Engineer: What is the target, and where does the antibody sit?

Analyst: It is a RelE/ParE family toxin from a Parabacteroides type II toxin-antitoxin system, or possibly one domain of it. The site is a mostly helical surface mixing hydrophobic and charged side chains. All structures and effects here are computed, and none has been confirmed by experiment.

Engineer: The target sequence is: MNLIWHPLALDDLAQIIGYCRHNFGMQTAKRVRTKYRSDINLLKTQPYLGFVEPLLKDVGSLEYHSLIIDCTKVIYTIHPEYVYIHILWNCRRQPERLCSEIENRTFVSL

The starting Fv is: VH: QVQLQQWGAGLLKPSETLSLTCGVYGEGMRRYIWSWVRQPPGKRLEWIGEIFPGGIAFYHPSLKSRVTISLDMSKNQFSLNLTSVTAADTAVYFCARSHLMDLEGFDPWGQGTLVTVSS VL: DIQMTQSPSFVSASVGDRVTITCRASQGIGNDLAWYQQKPGKAPKLVIYAASNLQSGVPSRFSGSGSGTEFTLTISSLQPEDFATYYCQHEYDTISFGQGTKLEIK

Predicted starting complex, target first:
Amino acid sequence: MNLIWHPLALDDLAQIIGYCRHNFGMQTAKRVRTKYRSDINLLKTQPYLGFVEPLLKDVGSLEYHSLIIDCTKVIYTIHPEYVYIHILWNCRRQPERLCSEIENRTFVSL
Amino acid sequence: QVQLQQWGAGLLKPSETLSLTCGVYGEGMRRYIWSWVRQPPGKRLEWIGEIFPGGIAFYHPSLKSRVTISLDMSKNQFSLNLTSVTAADTAVYFCARSHLMDLEGFDPWGQGTLVTVSS
Amino acid sequence: DIQMTQSPSFVSASVGDRVTITCRASQGIGNDLAWYQQKPGKAPKLVIYAASNLQSGVPSRFSGSGSGTEFTLTISSLQPEDFATYYCQHEYDTISFGQGTKLEIK
């Protein structure tokens, strides 16, 4: 399966990598980049690797899954030909805000 | 294919501010890191800095006090400002793209802009 | 700071020759190394990334090898269009370039 990224999910990823480089240096940022790439790419062949996200069970008609990488939830949905990545969510943020953030992001179906 | 085209003034006096803009064509900017590199006449390439899609920038330590890189997603552009220029800042300035997730080097590059700082 | 030293600084060679250019890092950089070709008045062009991966559209006569502190770019059979200056570049701790190797026709 292909991975499709919501534009704001790419912004989330860039913030994670940039934060790591700013606070912990280039080598830490490269390790984080490698881990995120490796773990997220598993969804291409193992889309059910993440768990069904209980915080989003009542949001719209989609079944949201969550893959945890360090302190980040990768929120995604599974479609016949692709996996769609909606948001990279910091686990330290208030969980109530996740629903509103997902609802504010326009899903672009292929 | 992503293409980079750059523009800005090429002749400056000492103490002026260098200002260059790079336009990105063919794809959006979010998967990539956007960089500025310069080459003084007959010398090696020097990395100036880069900006991430979220607006976080990183600069070469020797230039950090004088350099600002900015990103405008709505125009698909990023820019370089270098303050208080001297003759040592005379160079060809290039914009370039690198990858957010992959170790793939700089590709593509802009066409280059010769900036001359008069003495 | 990590210093990148290229050798030789200058190569005079004929079409058909095998040419090897070396880049040495002052400390280990894993495989965080790229090679660029630059012709006069033009922007650099990526040839090799991650030490050994050939960029799309680059002829197979180009190859890269090495890891850690010593890296090589090899052109197996030199062609007229290969005469240029070649730069190595790392991004291990900062981003910096070697001083270049100018490859000229003999």

Analyst: Numbering is sequential along each chain. H: and L: mark the antibody's heavy and light chains, and unprefixed residues belong to the target.

Engineer: What does H:L100R do in the first round?

Analyst: It comes out far behind the starting design in the prediction. H:Leu100, in CDR-H3, rests against Leu13, Ala14 and Ile17, whereas the arginine variant has no reliable placement. That greasy patch probably cannot accommodate a charge.

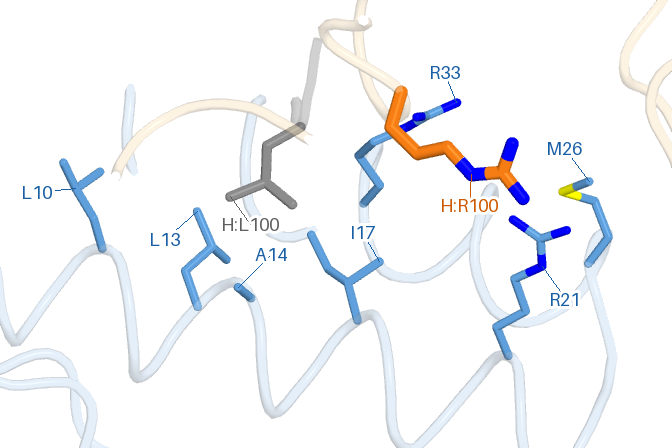
H:L100R overlaid on the earlier pose near Leu13, Ala14 and Ile17, with the old side chain gray, the new one orange and target residues blue. In every panel, a dashed line is a polar contact in that particular model; the text follows the consensus of the predictions, so the two can differ.

Engineer: And H:G54Y + H:F58M + H:D102V?

Analyst: The trio is predicted to destabilize the complex severely. H:Gly54 has no consistent contact, but H:Phe58 covers Gly18, Arg21 and His22, and H:Asp102 forms a salt bridge with Arg37. The variant's position is too uncertain to show which change does the damage.

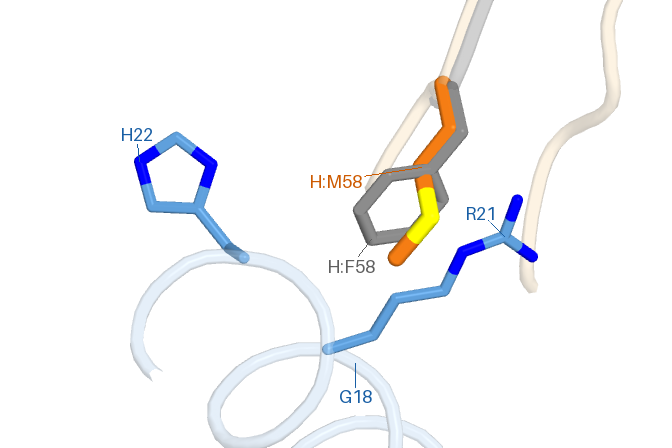
H:F58M overlaid on the earlier pose beside Gly18, Arg21 and His22.

Engineer: What about H:F52H + H:D102E + L:I95G?

Analyst: This set comes out behind in the prediction. H:Phe52 spans Ala14, Ile17 and Gly18, while histidine keeps only Gly18. H:Glu102 pairs with Lys30 instead of Arg37, and L:Gly95 gives up a faint touch on Met26. The antibody also shifts, separating H:Glu50 from Arg21 and costing H:Arg30 some packing, so the blame cannot be assigned.

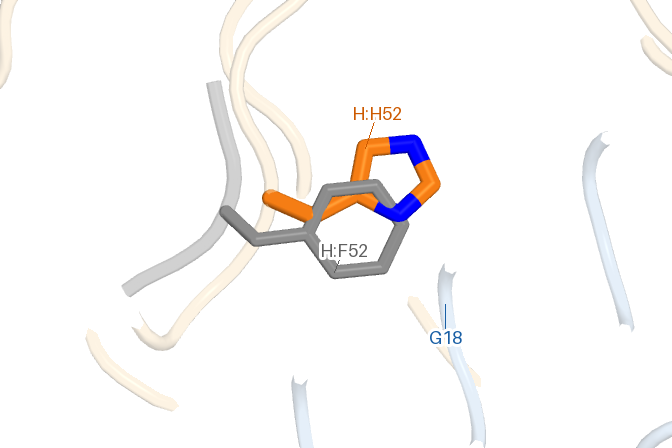
H:F52H beside Gly18, with the old binder overlaid on the new pose.

Engineer: How does H:L103D fare?

Analyst: It is predicted to stabilize the complex and becomes the current lead. In CDR-H3, leucine merely lies against Lys30 and Arg33. Aspartate still packs against Lys30 and forms salt bridges with both, which plausibly suits this positive spot better. H:Ile56 also gains contact with Gln15.

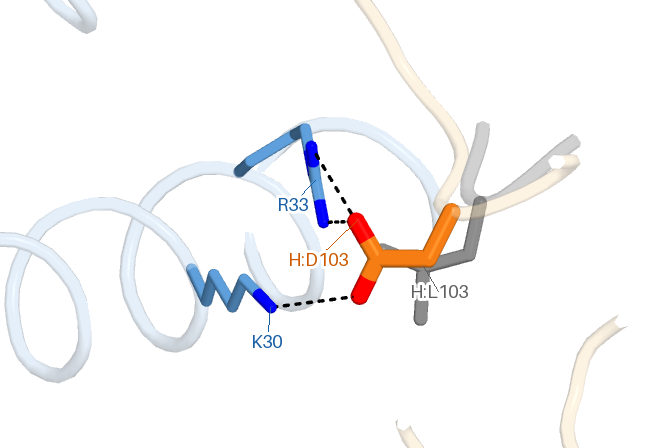
H:L103D with Lys30 and Arg33.

Engineer: What happens with L:D32K?

Analyst: The prediction puts it far behind the current lead. L:Asp32, in CDR-L1, pairs with Lys30, and the lysine variant finds no dependable binding position. Replacing attraction with repulsion is the likely cause.

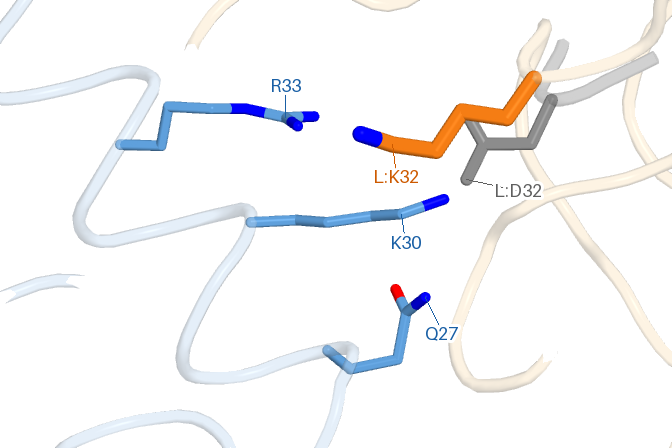
L:D32K overlaid on the earlier pose near Gln27, Lys30 and Arg33.

Engineer: And H:G54A?

Analyst: It comes out about level and is not kept. This CDR-H2 glycine only grazes Asp11. Alanine's methyl group reaches Ala14 and Gln15, but the extra contact brings no clear predicted benefit.

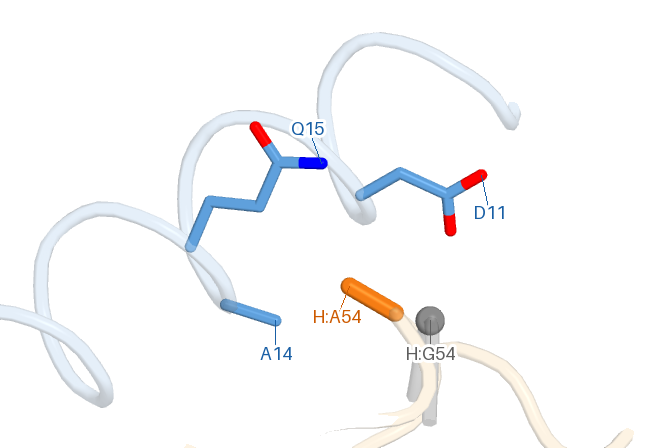
H:G54A with Asp11, Ala14 and Gln15.

Engineer: What does H:R30G do?

Analyst: It is predicted to destabilize the complex. From CDR-H1, H:Arg30 lies along Pro7, Leu10 and Asp11 and forms a salt bridge with Asp11. Glycine just brushes Leu10, so both the arginine's length and its charge may be missed.

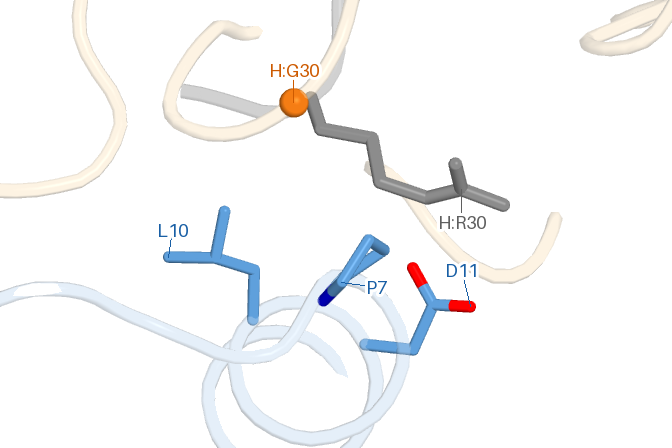
H:R30G with Pro7, Leu10 and Asp11.

Engineer: How about H:D102Y?

Analyst: This edit comes out ahead in the prediction and joins the current lead. Aspartate's salt bridge with Arg37 gives way to tyrosine packing against the same residue. An aromatic ring can pair well with arginine, and may serve better here than an exposed ion pair competing with water.

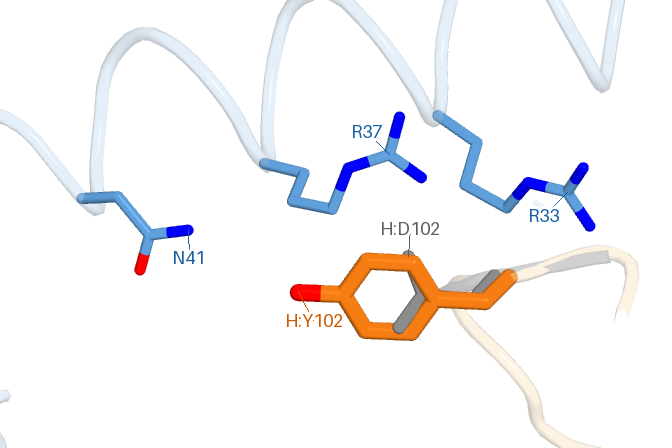
H:D102Y near Arg33, Arg37 and Asn41.

Engineer: And H:R31G + H:A57T + L:E91D?

Analyst: Together they are predicted to stabilize the complex, and all three carry forward. H:Gly31 gives up most of arginine's contact with Leu10, and neither residue at heavy position 57 steadily touches the target. In CDR-L3, L:Asp91 keeps glutamate's backbone hydrogen bond to Lys30 and adds a salt bridge.

Elsewhere, H:Leu100 gains packing on Leu13, H:Met101 reaches Trp5, and L:Asp32 hydrogen-bonds to Gln27, while H:Met101 and H:Asp103 lose interactions with Arr33's side of the site, including the aspartate's salt bridge. No single edit can take the credit.

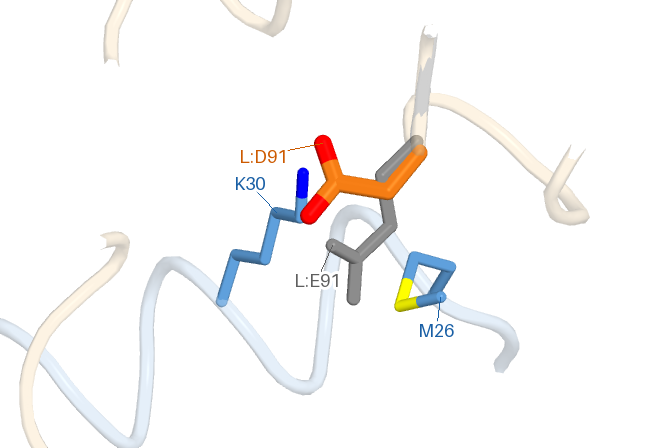
L:E91D with Met26 and Lys30.

Engineer: What does the round with H:E50K show?

Analyst: It falls far behind in the prediction. H:Glu50, in CDR-H2, forms a salt bridge with Arg21, and lysine puts a positive charge there instead, presumably repelling it. L:Asp91 also loses its bridge to Lys30, and a few new polar contacts elsewhere do not compensate.

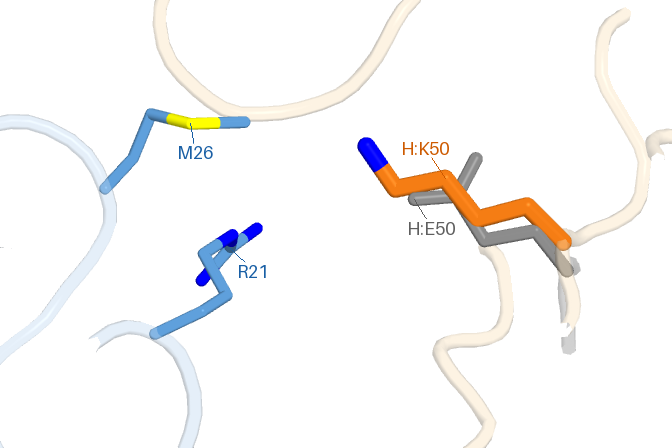
H:E50K with Arg21 and Met26.

Engineer: And H:G54M?

Analyst: The prediction is essentially unchanged, so glycine stays. It barely reaches Gln15 in the current lead, whereas methionine lies against Asp11 and Gln15. As with alanine, added contact at this polar edge seems to earn little.

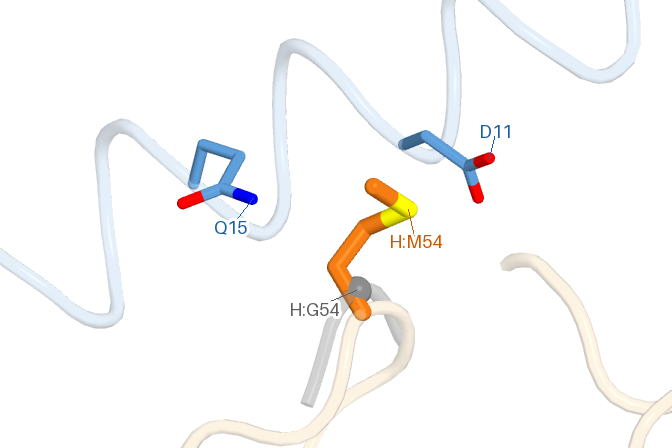
H:G54M with Asp11 and Gln15.

Engineer: What about H:F52S + H:P53N + H:Y102D?

Analyst: The combination is predicted to destabilize the complex. Serine reduces H:Phe52's broad contact to a light touch on Ala14. Asparagine keeps proline's contact with Ala14 and adds a hydrogen bond to Asp11, while H:Asp102 restores the Arg37 salt bridge. Losing two aromatic rings may outweigh those polar gains, though only the exchange at position 102 has been seen alone.

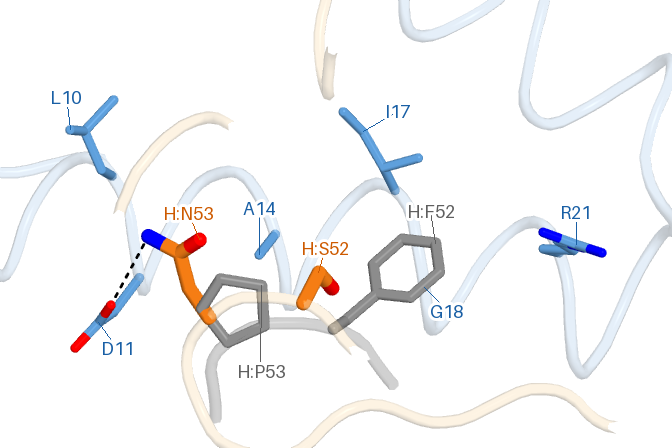
H:P53N + H:F52S near Asp11, Ala14, Ile17 and Gly18.

Engineer: How does H:E50W fare?

Analyst: It comes out far behind in the prediction. Tryptophan reaches Met26 but cannot replace glutamate's salt bridge with Arg21, and its bulk may be an added burden.

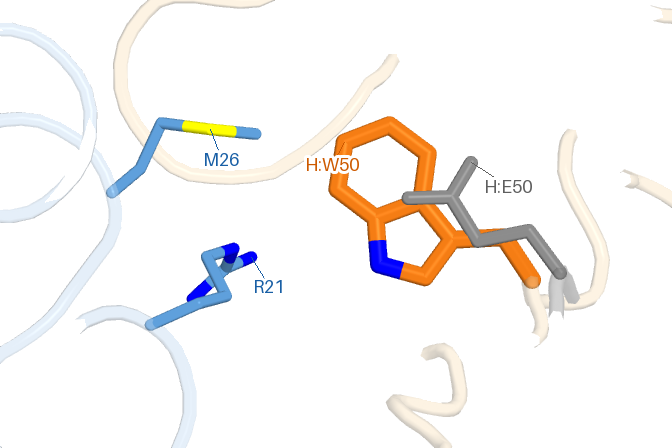
H:E50W with Arg21 and Met26.

Engineer: And H:E50M?

Analyst: It is predicted to destabilize the complex, though less drastically. Methionine hardly meets Arg21, and new backbone hydrogen bonds elsewhere fail to make up the loss. All three replacements remove the acid and fall behind, suggesting that the charge itself matters.

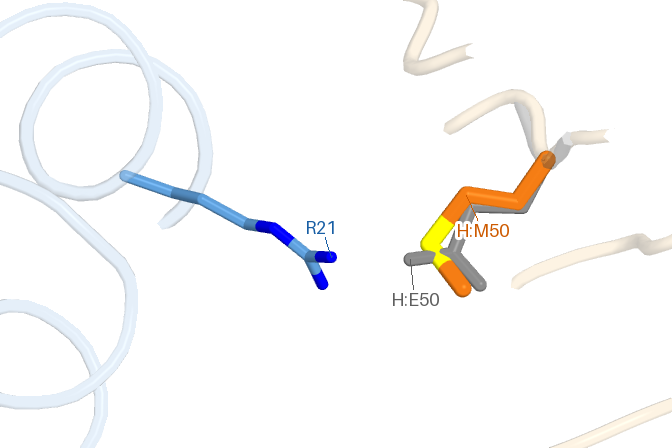
H:E50M beside Arg21.

Engineer: What happens with H:P53I + H:F58D + H:H99Y?

Analyst: The prediction places this set behind the current lead. Isoleucine contacts Asp11 instead of proline's Ala14, and H:Tyr99 loses histidine's faint contact with Arg33. H:Asp58 retains Arg21 and hydrogen-bonds to His22, but no longer covers Gly18. H:Phe52 also leaves Ala14 and gains Arg21. Poorer packing along this helix may be responsible, but the edits cannot be separated.

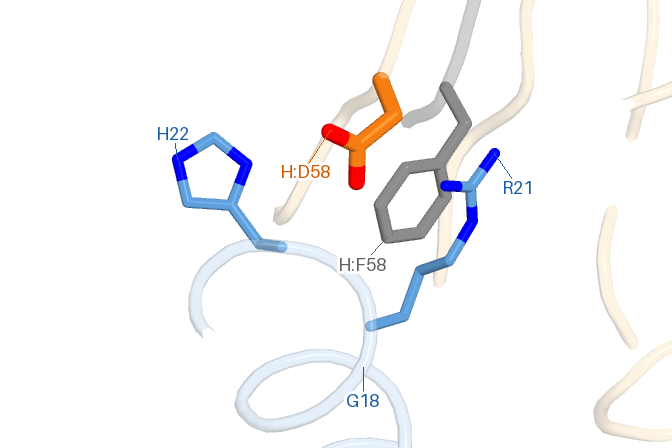
H:F58D with Gly18, Arg21 and His22.

Engineer: And H:D103P?

Analyst: It comes out roughly even and is not adopted. By now H:Asp103 only skims Lys30 and Arg33, and proline similarly skims Arg33 and Arg37, while L:Asp32 loses its hydrogen bond to Gln27. The aspartate's earlier salt bridges have already faded, which may explain the tolerance.

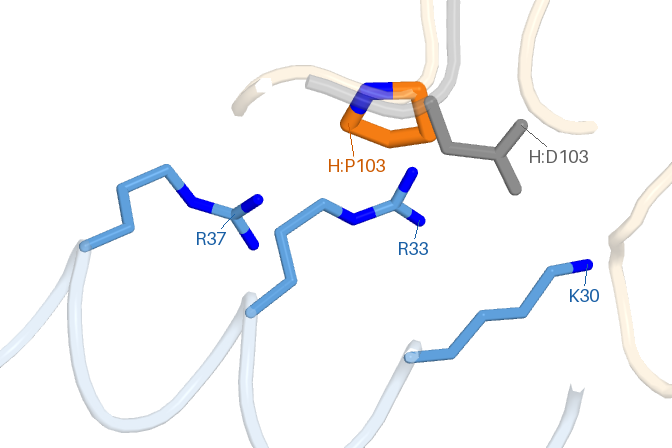
H:D103P with Lys30, Arg33 and Arg37.

Engineer: Which design is best overall?

Analyst: The one carrying H:R31G + H:A57T + H:D102Y + H:L103D + L:E91D. It comes out far ahead of the start in the prediction, with a confidently modelled interface.

Its sequence is: VH: QVQLQQWGAGLLKPSETLSLTCGVYGEGMRGYIWSWVRQPPGKRLEWIGEIFPGGITFYHPSLKSRVTISLDMSKNQFSLNLTSVTAADTAVYFCARSHLMYDEGFDPWGQGTLVTVSS VL: DIQMTQSPSFVSASVGDRVTITCRASQGIGNDLAWYQQKPGKAPKLVIYAASNLQSGVPSRFSGSGSGTEFTLTISSLQPEDFATYYCQHDYDTISFGQGTKLEIK

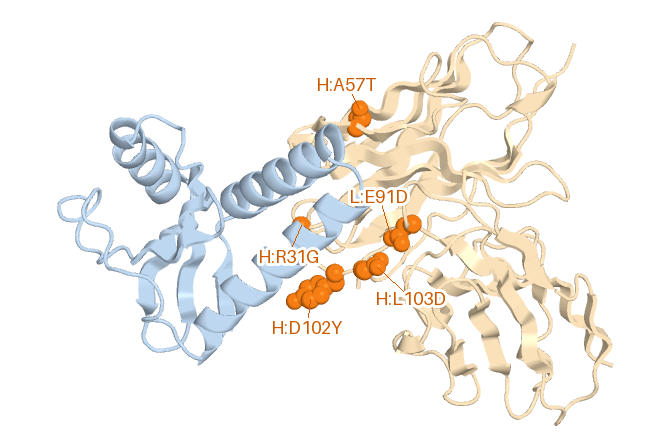
The final complex, with the target pale blue, the binder pale orange and side chains that differ from the start as orange spheres.

Engineer: So what does this target want from a binder?

Analyst: The predictions favor a hydrophobic center bordered by matched charges. H:Leu100 covers Leu13, Ala14 and Ile17. H:Phe52 and H:Phe58 extend that cover toward Gly18 and His22, though their importance is inferred only from combined edits. Around them, the favored pairings are H:Glu50 with Arg21, H:Arg30 with Asp11, H:Tyr102 with Arg37, and L:Asp32 with Lys30, which L:Asp91 also engages.

Heavy position 54 tolerates alanine or methionine without gain. At heavy position 103, aspartate beats leucine, but proline does about as well once those salt bridges fade. The predictions argue against arginine in the hydrophobic center, positive charges facing Arg21 or Lys30, and stripping away the side chains of H:Glu50 or H:Arg30.